The target is a barstar family protein from Asaia.

Target sequence: MSGIFELGSKEIPNNRESVVYYVPTGISGLEDFFNIFRTLLNFPSYFGFNWNAFDECITDLDWITYYEVWIVFSDTPNISERDLKILNNIMIDAVDHWSRTKEKNLSVVAPHGFLGAGITTK

Starting binder sequence: MTFAEQQIDLLIKYAKEGDKEKLREEVKDFFFGMEEAQELFLELLKSPSEELAEKVIEVLAKSPKMSRRRVYEIARLFYLKFGIEVEVPQ

The predicted pose of the binder on its target:
């Protein structure tokens, strides 16, 4: 089931039905973030290094052949508060998209407070 | 509201306000690498029409620089924002 999970709240799979992308720690700045994600997830050549392009890629994932896709953040990227808010919105929307379509299972693991992980909504 | 819808709303806002510099910057970002689509979309914002909307979608659908899923999403947003229903070509 697609979702955003707090670090340590879910067992991260190690099997042939899944691929797990461990996001490097210490990301500093937006350009660094986009470069790391482009390389890590092998984003298509049309990736334009902006939030519109990132949103498109994370909701497409057609080049990733695994059904189960895990993205694991061990720390919070050191990018602006504005950019963190955009990232949060995009990842929540992407997880919702995959939950509805069920064409893939996208699981995002994040530290407490990042992407809303571990925070109870009132 | 998806990020794409928020961006379309922003483009409409800048067009309405006459902020040509911000409009051009954001259109270039949203339709990265697709200059024909950028110009057609600017014309659509100025004078919404079924003909212009169809041309934008046709250019986007042929481009290797945008996924088909995003083209369908943009077509849906044209309906939501302009009341124009456009089918995505095969």
């Amino acid at each position: 089931m697609s979702g955003i999970f707090e670090l340590g709240s879910k067992e991260i799979p190690n099997n042939r039905e899944s691929v797990v992308y461990y996001v490097p720690t210490g990301i500093s700045g937006l350009e660094d973030f986009f470069n790391i994600f482009r390389t890590l997830l092998n984003f298509p050549s049309y990736f334009g290094f902006n939030w519109n392009a990132f949103d498109e890629c994370i909701t497409d994932l057609d080049w990733i052949t695994y059904y189960e896709v895990w993205i694991v953040f061990s720390d919070t990227p050191n990018i602006s508060e504005r950019d963190l808010k955009i990232l949060n919105n995009i990842m929540i929307d992407a997880v919702d998209h995959w939950s509805r379509t069920k064409e893939k299972n996208l699981s995002v693991v994040a530290p407490h407070g990042f992407l809303g992980a571990g925070i109870t909504t009132k | 509201m998806t990020f794409a819808e928020q961006q379309i709303d922003l483009l409409i806002k800048y067009a309405k306000e006459g902020d040509k510099e911000k409009l051009r910057e954001e259109v270039k970002d949203f339709f990265f690498g697709m200059e024909e689509a950028q110009e057609l979309f600017l014309e659509l914002l100025k004078s919404p029409s079924e003909e212009l909307a169809e041309k934008v979608i046709e250019v986007l659908a042929k481009s290797p620089k945008m996924s088909r899923r995003r083209v369908y999403e943009i077509a849906r947003l044209f309906y939501l924002k302009f009341g124009i229903e456009v089918e995505v070509p095969q």

Nothing here comes from a binding experiment: every structure and every effect is a computed prediction.

In the R70H variant, the binder's predicted hold on the target is much weaker. In the starting design, which is our first baseline, R70 extends from helix 5 of the binder to form a salt bridge with target D55 and rest against target E56. With histidine there, the binder can no longer be placed on the target with confidence. Histidine is shorter than arginine and mostly uncharged at neutral pH, so it probably lacks both the reach and the charge to pair with this acidic patch.

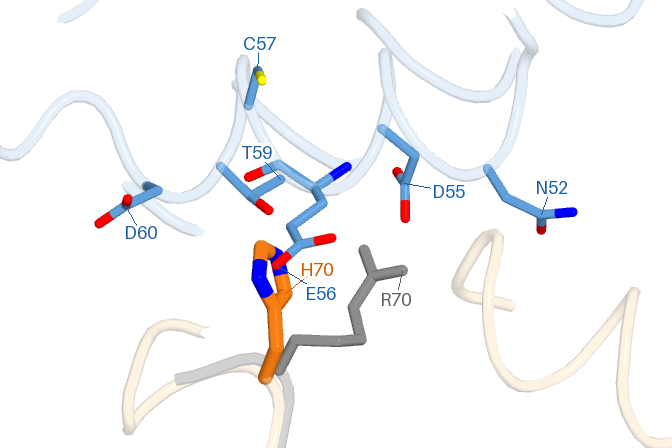
R70H is laid onto the baseline pose near target N52, D55, E56 and T59, with the old side chain in gray, the new one in orange and target residues in blue. These views use one predicted model apiece and draw its polar contacts as dashes; the text follows the consensus of the predictions, so the two can differ.

Variant F3Y is predicted to be strongly affinity-lowering. F3, in the binder's first helix, lies against target W51, N52, D55, I86 and I90, a site where the tryptophan and the isoleucines offer a nonpolar surface. Tyrosine adds only a hydroxyl group, yet the variant has no reliable bound arrangement. A likely reading is that the site has no room for that hydroxyl, or no partner to compensate it for leaving water. F3 stays.

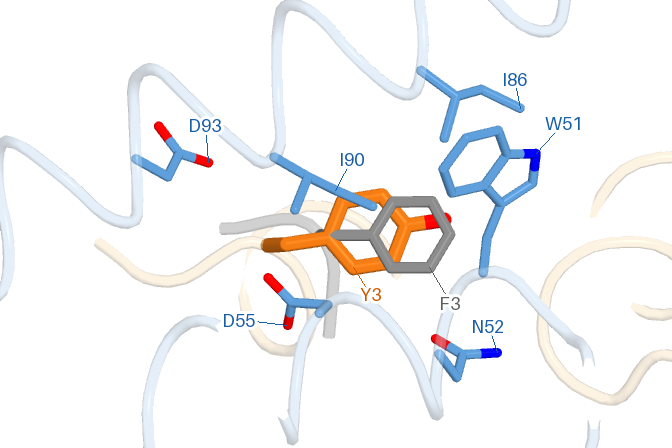
F3Y is shown with target W51, N52, D55, I86, I90 and D93.

Within the binder, the E17S change leaves predicted affinity for the target about where it was. Position 17 is in helix 1, and neither glutamate nor serine makes a lasting contact with the target. Some contacts move elsewhere: binder F32 leaves target G48 for N52, A53 and E56, binder F30 comes off N52, and binder R69 loses its hydrogen bond to the backbone of target T59. These rearrangements bring no net benefit, and the baseline keeps E17.

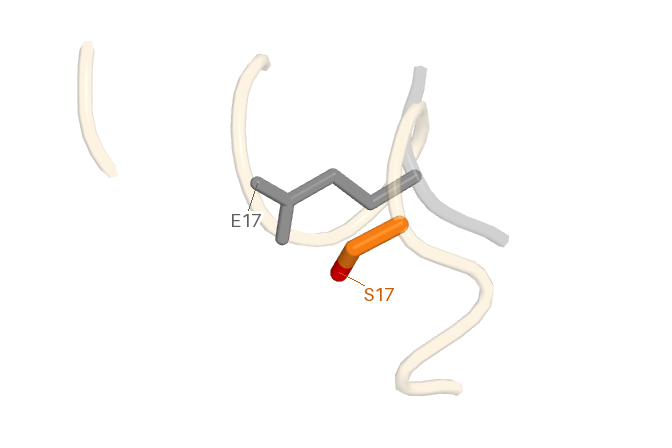
E17S is shown with no target residue near enough to draw.

In the F32L variant, the binder's modelled grip on the target is much stronger. F32 sits in a binder loop and, in the baseline, leans on target G48. Leucine settles instead against target N52, A53 and E56. Binder F30 gives up its contact with N52, while the backbone of binder P64 gains a hydrogen bond to target Y46. A branched aliphatic side chain may fit the small surface around A53 better than a rigid ring, allowing the neighbouring loop to approach as well. This variant becomes the baseline.

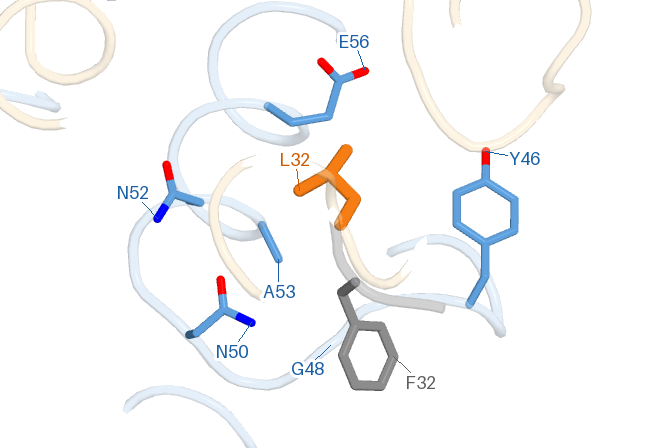
F32L is shown with target Y46, G48, N50, N52, A53 and E56.

Variant R69E is computed to lower affinity sharply. In the current baseline, R69 of binder helix 5 lies along target H97 and W98 and forms a salt bridge with target E103. Glutamate loses that packing and puts a negative charge close to E103. The reversal from attraction to repulsion is a plausible cause of the decline, and the replacement is dropped.

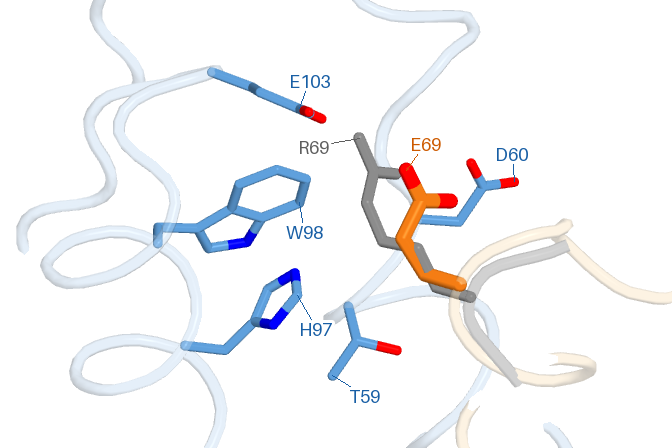
R69E is shown with target T59, D60, H97, W98 and E103.

The L32A change in the binder greatly decreases its predicted affinity for the target. Where leucine covers target N52, A53 and E56, alanine makes no lasting contact. The binder's other loop suffers too: P64 and K65 both lose touch with target Y46, and S67 moves off target D60, although it gains packing against E56. Making position 32 smaller is therefore no recipe in itself. It seems to need enough side chain to reach the target, and leucine is retained.

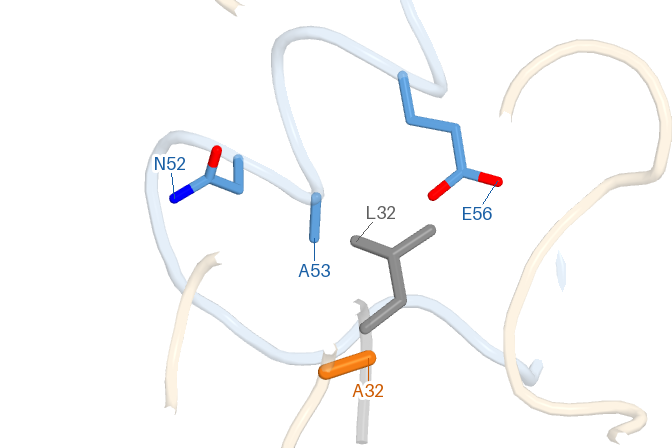
L32A is shown with target N52, A53 and E56.

In the variant combining F30L and R69H, the predicted hold on the target is far weaker. Position 30, in binder helix 2, only grazes target N52 with either side chain. Histidine at 69 keeps contact with target H97 and forms a hydrogen bond to the backbone of T59, but gives up the contact with W98 and the salt bridge with E103. The whole binder shifts, separating its L32 from target N52, its P64 from Y46 and its S67 from D60. Because the replacements arrive together, we cannot assign the loss to either, and neither is carried forward from this variant.

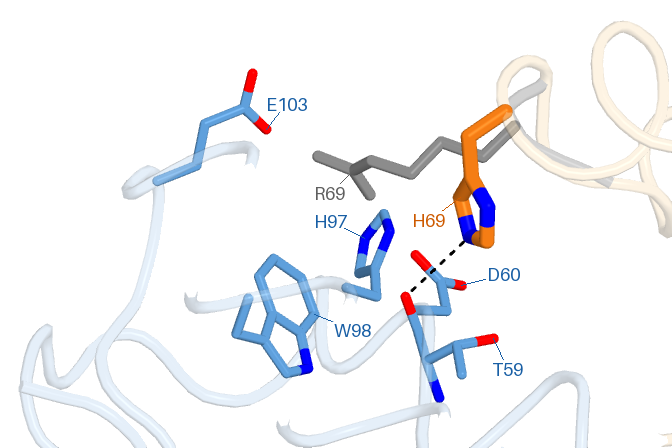
R69H, from the F30L and R69H variant, is shown with target T59, D60, H97, W98 and E103.

The variant carrying D29N and M66Y is predicted to be strongly affinity-lowering. D29, in binder helix 2, rests against target N50, whereas asparagine merely brushes N50 and N52. At binder loop position 66, methionine and tyrosine alike are only marginally in touch with target E56. A carboxylate may be the better partner for the N50 amide, or the tyrosine ring may disturb its loop. The pair does not separate these possibilities, and the baseline stands.

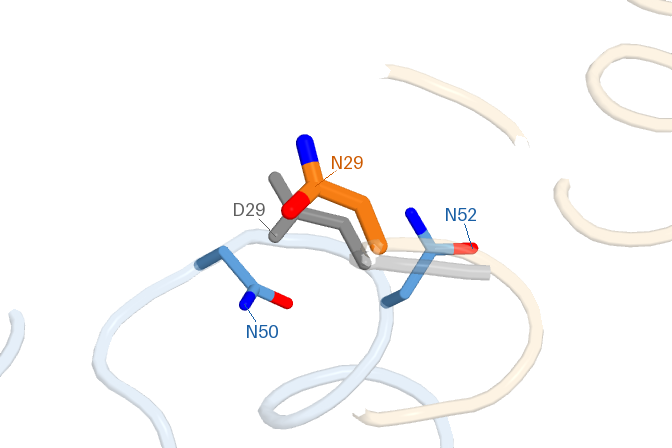
D29N, from the D29N and M66Y variant, is shown with target N50 and N52.

Within the binder, the M34I change increases computed affinity for the target. Neither residue at this loop position makes steady contact with the target, so direct contacts do not explain the gain. What changes is that binder D29 now also packs against target N52. Isoleucine branches close to the backbone and is less flexible than methionine, so it may steady the stretch that carries D29 and L32. M34I joins F32L in the baseline.

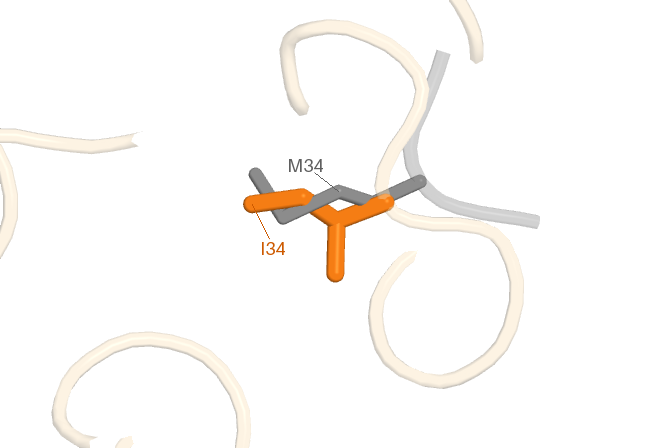
M34I is shown with no target residue within drawing range.

In the S67H variant, the binder is expected to hold the target much less tightly. S67, in the loop before binder helix 5, hydrogen-bonds to target E56 through both its backbone and its side chain, and sits against target D60. Histidine preserves the backbone bond and the packing, but its side chain bonds to D60 instead. Hydrogen bonds are evidently not interchangeable: the short serine hydroxyl appears well placed for E56, and a bulkier ring may be hard to accommodate so close to the target. Serine stays.

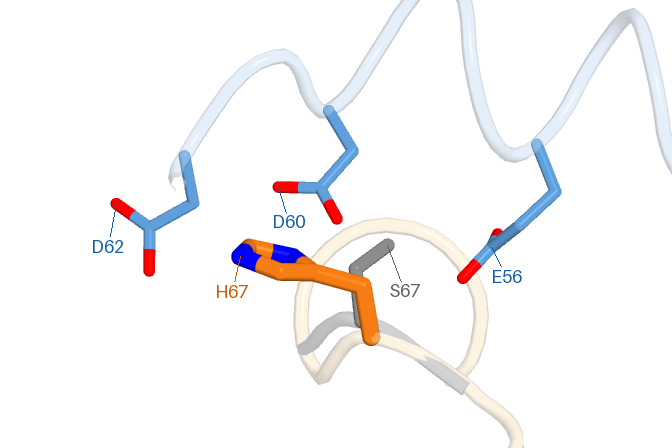
S67H is shown with target E56, D60 and D62.

Variant R70D comes out as strongly affinity-lowering in the prediction. In this baseline, binder R70 has a hydrogen bond to target N52 in addition to its salt bridge with D55 and its packing on E56. Aspartate would bring a short, negative side chain to those acidic residues, and no dependable complex emerges. Together with R70H, this suggests that the position needs a long, positively charged side chain, so arginine remains.

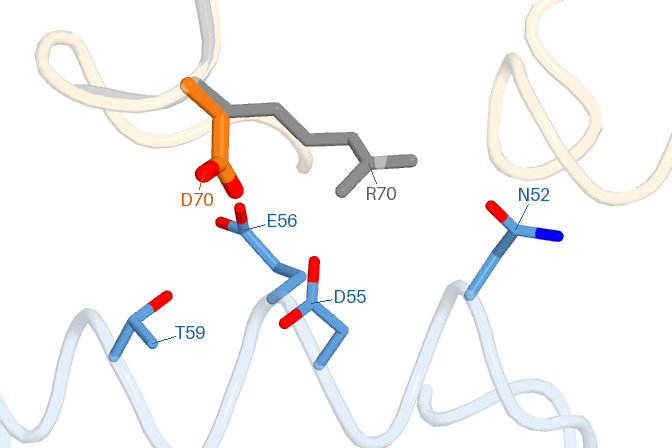
R70D is laid onto the baseline pose beside target N52, D55, E56 and T59.

The binder's F3M change greatly decreases its modelled affinity for the target. F3 still occupies the site formed by target W51, N52, D55, I86 and I90, and its backbone now makes a hydrogen bond to target D93. With methionine, the binder's position on the target becomes uncertain, and the replacement is set aside. Methionine is nonpolar but flexible, while tyrosine is aromatic but carries a polar tip. Since both fare badly, the site appears to want the particular shape of an unsubstituted phenyl ring.

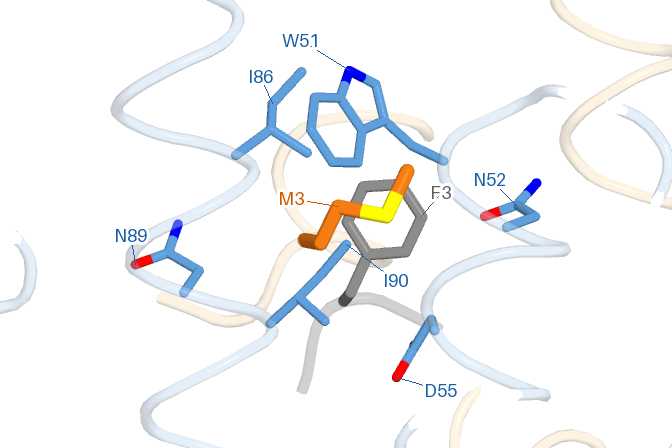
F3M is shown with target W51, N52, D55, I86, N89 and I90.

In the variant with L32Y and S67H, predicted binding is much weaker. The replacements alter both the binder leucine that covers target N52, A53 and E56 and the binder serine that hydrogen-bonds to E56. No trustworthy bound structure results. S67H is already very unfavorable alone, so we cannot tell how much of the decline belongs to the tyrosine, although a large ring could well crowd this spot. The baseline is unchanged.

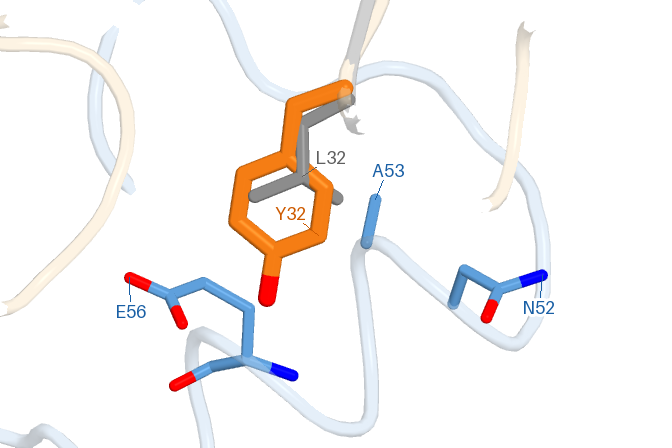
L32Y, from the L32Y and S67H variant, is laid onto the baseline pose with target N52, A53 and E56.

The variant pairing T2N with Q7T is predicted to be affinity-lowering. At the binder's N-terminus, T2 just brushes target D93, and asparagine is similarly tentative toward N89 and D93. Position 7, in binder helix 1, only skims target N52 before and after. These contacts do not account for the loss. Either replacement might unsettle the start of the helix that presents F3, but neither is tested alone, and both are discarded.

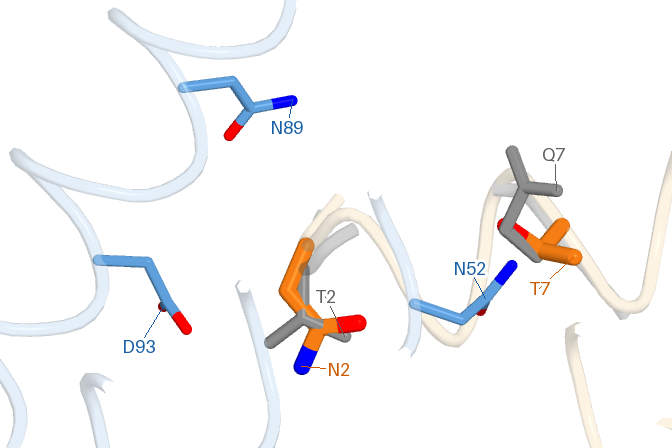
T2N and Q7T are shown with target N52, N89 and D93.

Within the binder, the Q6R change decreases expected affinity for the target. Q6, in helix 1, makes only glancing contact with target N89, while arginine reaches target D93 and forms a salt bridge. A new ion pair need not be a net gain, because both charges must shed water and a long side chain must give up mobility. Arginine might also compete with the backbone of binder F3 for D93. The baseline keeps glutamine.

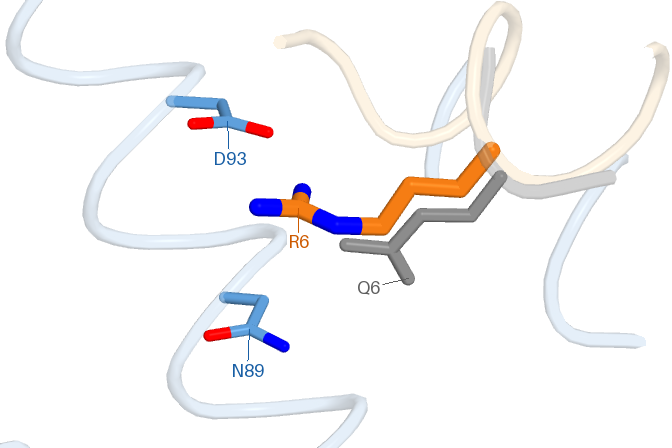
Q6R is shown with target N89 and D93.

In the variant combining A4I and R69H, the binder's predicted hold on the target is stronger. Position 4, in binder helix 1, stays at the fringe of target D55 as either alanine or isoleucine. Binder R69, which in this baseline forms a salt bridge with target E56, hydrogen-bonds to T59 and packs on T59 and H97, gives way to a histidine that retains only the H97 contact. Meanwhile, binder T2 settles against target D93.

The contacts offer no clear explanation, and neither replacement can take the credit alone. R69H also appears in the much weaker variant with F30L, on an earlier baseline, so its outcome depends on context. We can infer that a positive charge at 69 is not essential. Both replacements enter the baseline.

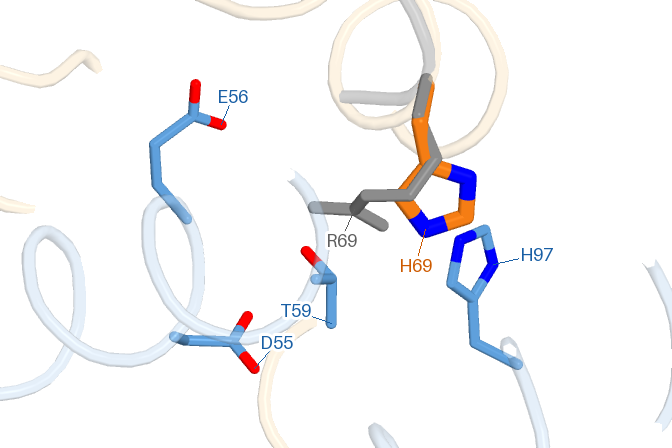
R69H, from the A4I and R69H variant, is shown with target D55, E56, T59 and H97.

Variant L32F, which restores the original residue, is predicted to be strongly affinity-lowering. Phenylalanine touches the same target residues as leucine: N52, A53 and E56. Around it, however, binder D29 loses its hydrogen bond to target N50 and its packing on N52, and the backbone of binder P64 loses its bond to target Y46. The ring apparently reaches the site at the expense of neighbouring contacts. This agrees with the earlier gain from F32L, and leucine stays.

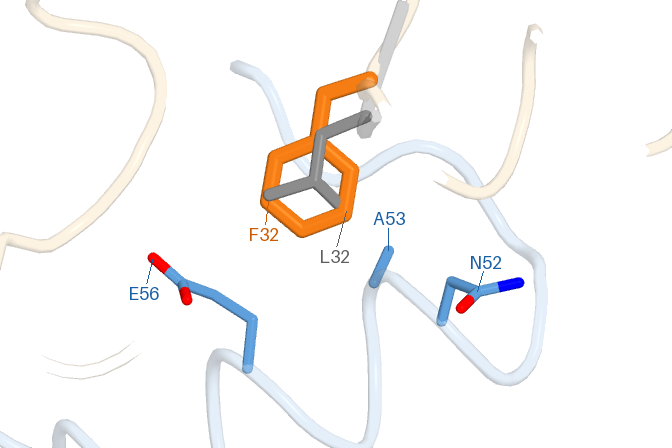
L32F is shown with target N52, A53 and E56.

The best design overall carries A4I, F32L, M34I and R69H. It is predicted to bind far better than the starting design, and its interface is modelled with confidence.

Final binder sequence: MTFIEQQIDLLIKYAKEGDKEKLREEVKDFFLGIEEAQELFLELLKSPSEELAEKVIEVLAKSPKMSRHRVYEIARLFYLKFGIEVEVPQ

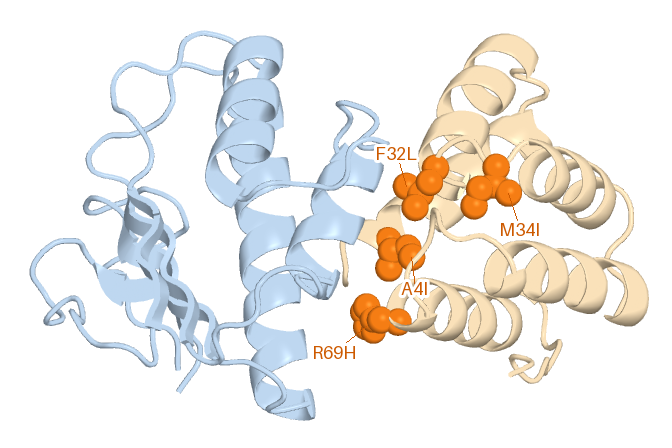
The final complex is shown with the target in pale blue, the binder in pale orange and the side chains that differ from the start as orange spheres.

The predictions favor a binder that keeps phenylalanine at position 3, against target W51, I86 and I90, and arginine at 70, reaching target N52, D55 and E56. At 32 they favor leucine, large enough to cover target N52, A53 and E56, yet compact enough to leave the binder's P64 backbone bonded to target Y46. At 67 they favor a small serine that hydrogen-bonds to target E56. Binder D29 against target N50 and N52, and binder Q6, hydrogen-bonded to target N89 in the final design, support these contacts. Isoleucine at 34 appears to help indirectly, while isoleucine at 4 and histidine at 69, the latter beside target H97, are supported only as a pair.

The same predictions argue against acidic residues at binder positions 69 and 70, histidine at 67 or 70, tyrosine or methionine at 3, alanine or phenylalanine at 32, and arginine at 6. On this target, they favor side chains that fit closely and preserve their neighbours' contacts over those that merely add bulk or a salt bridge.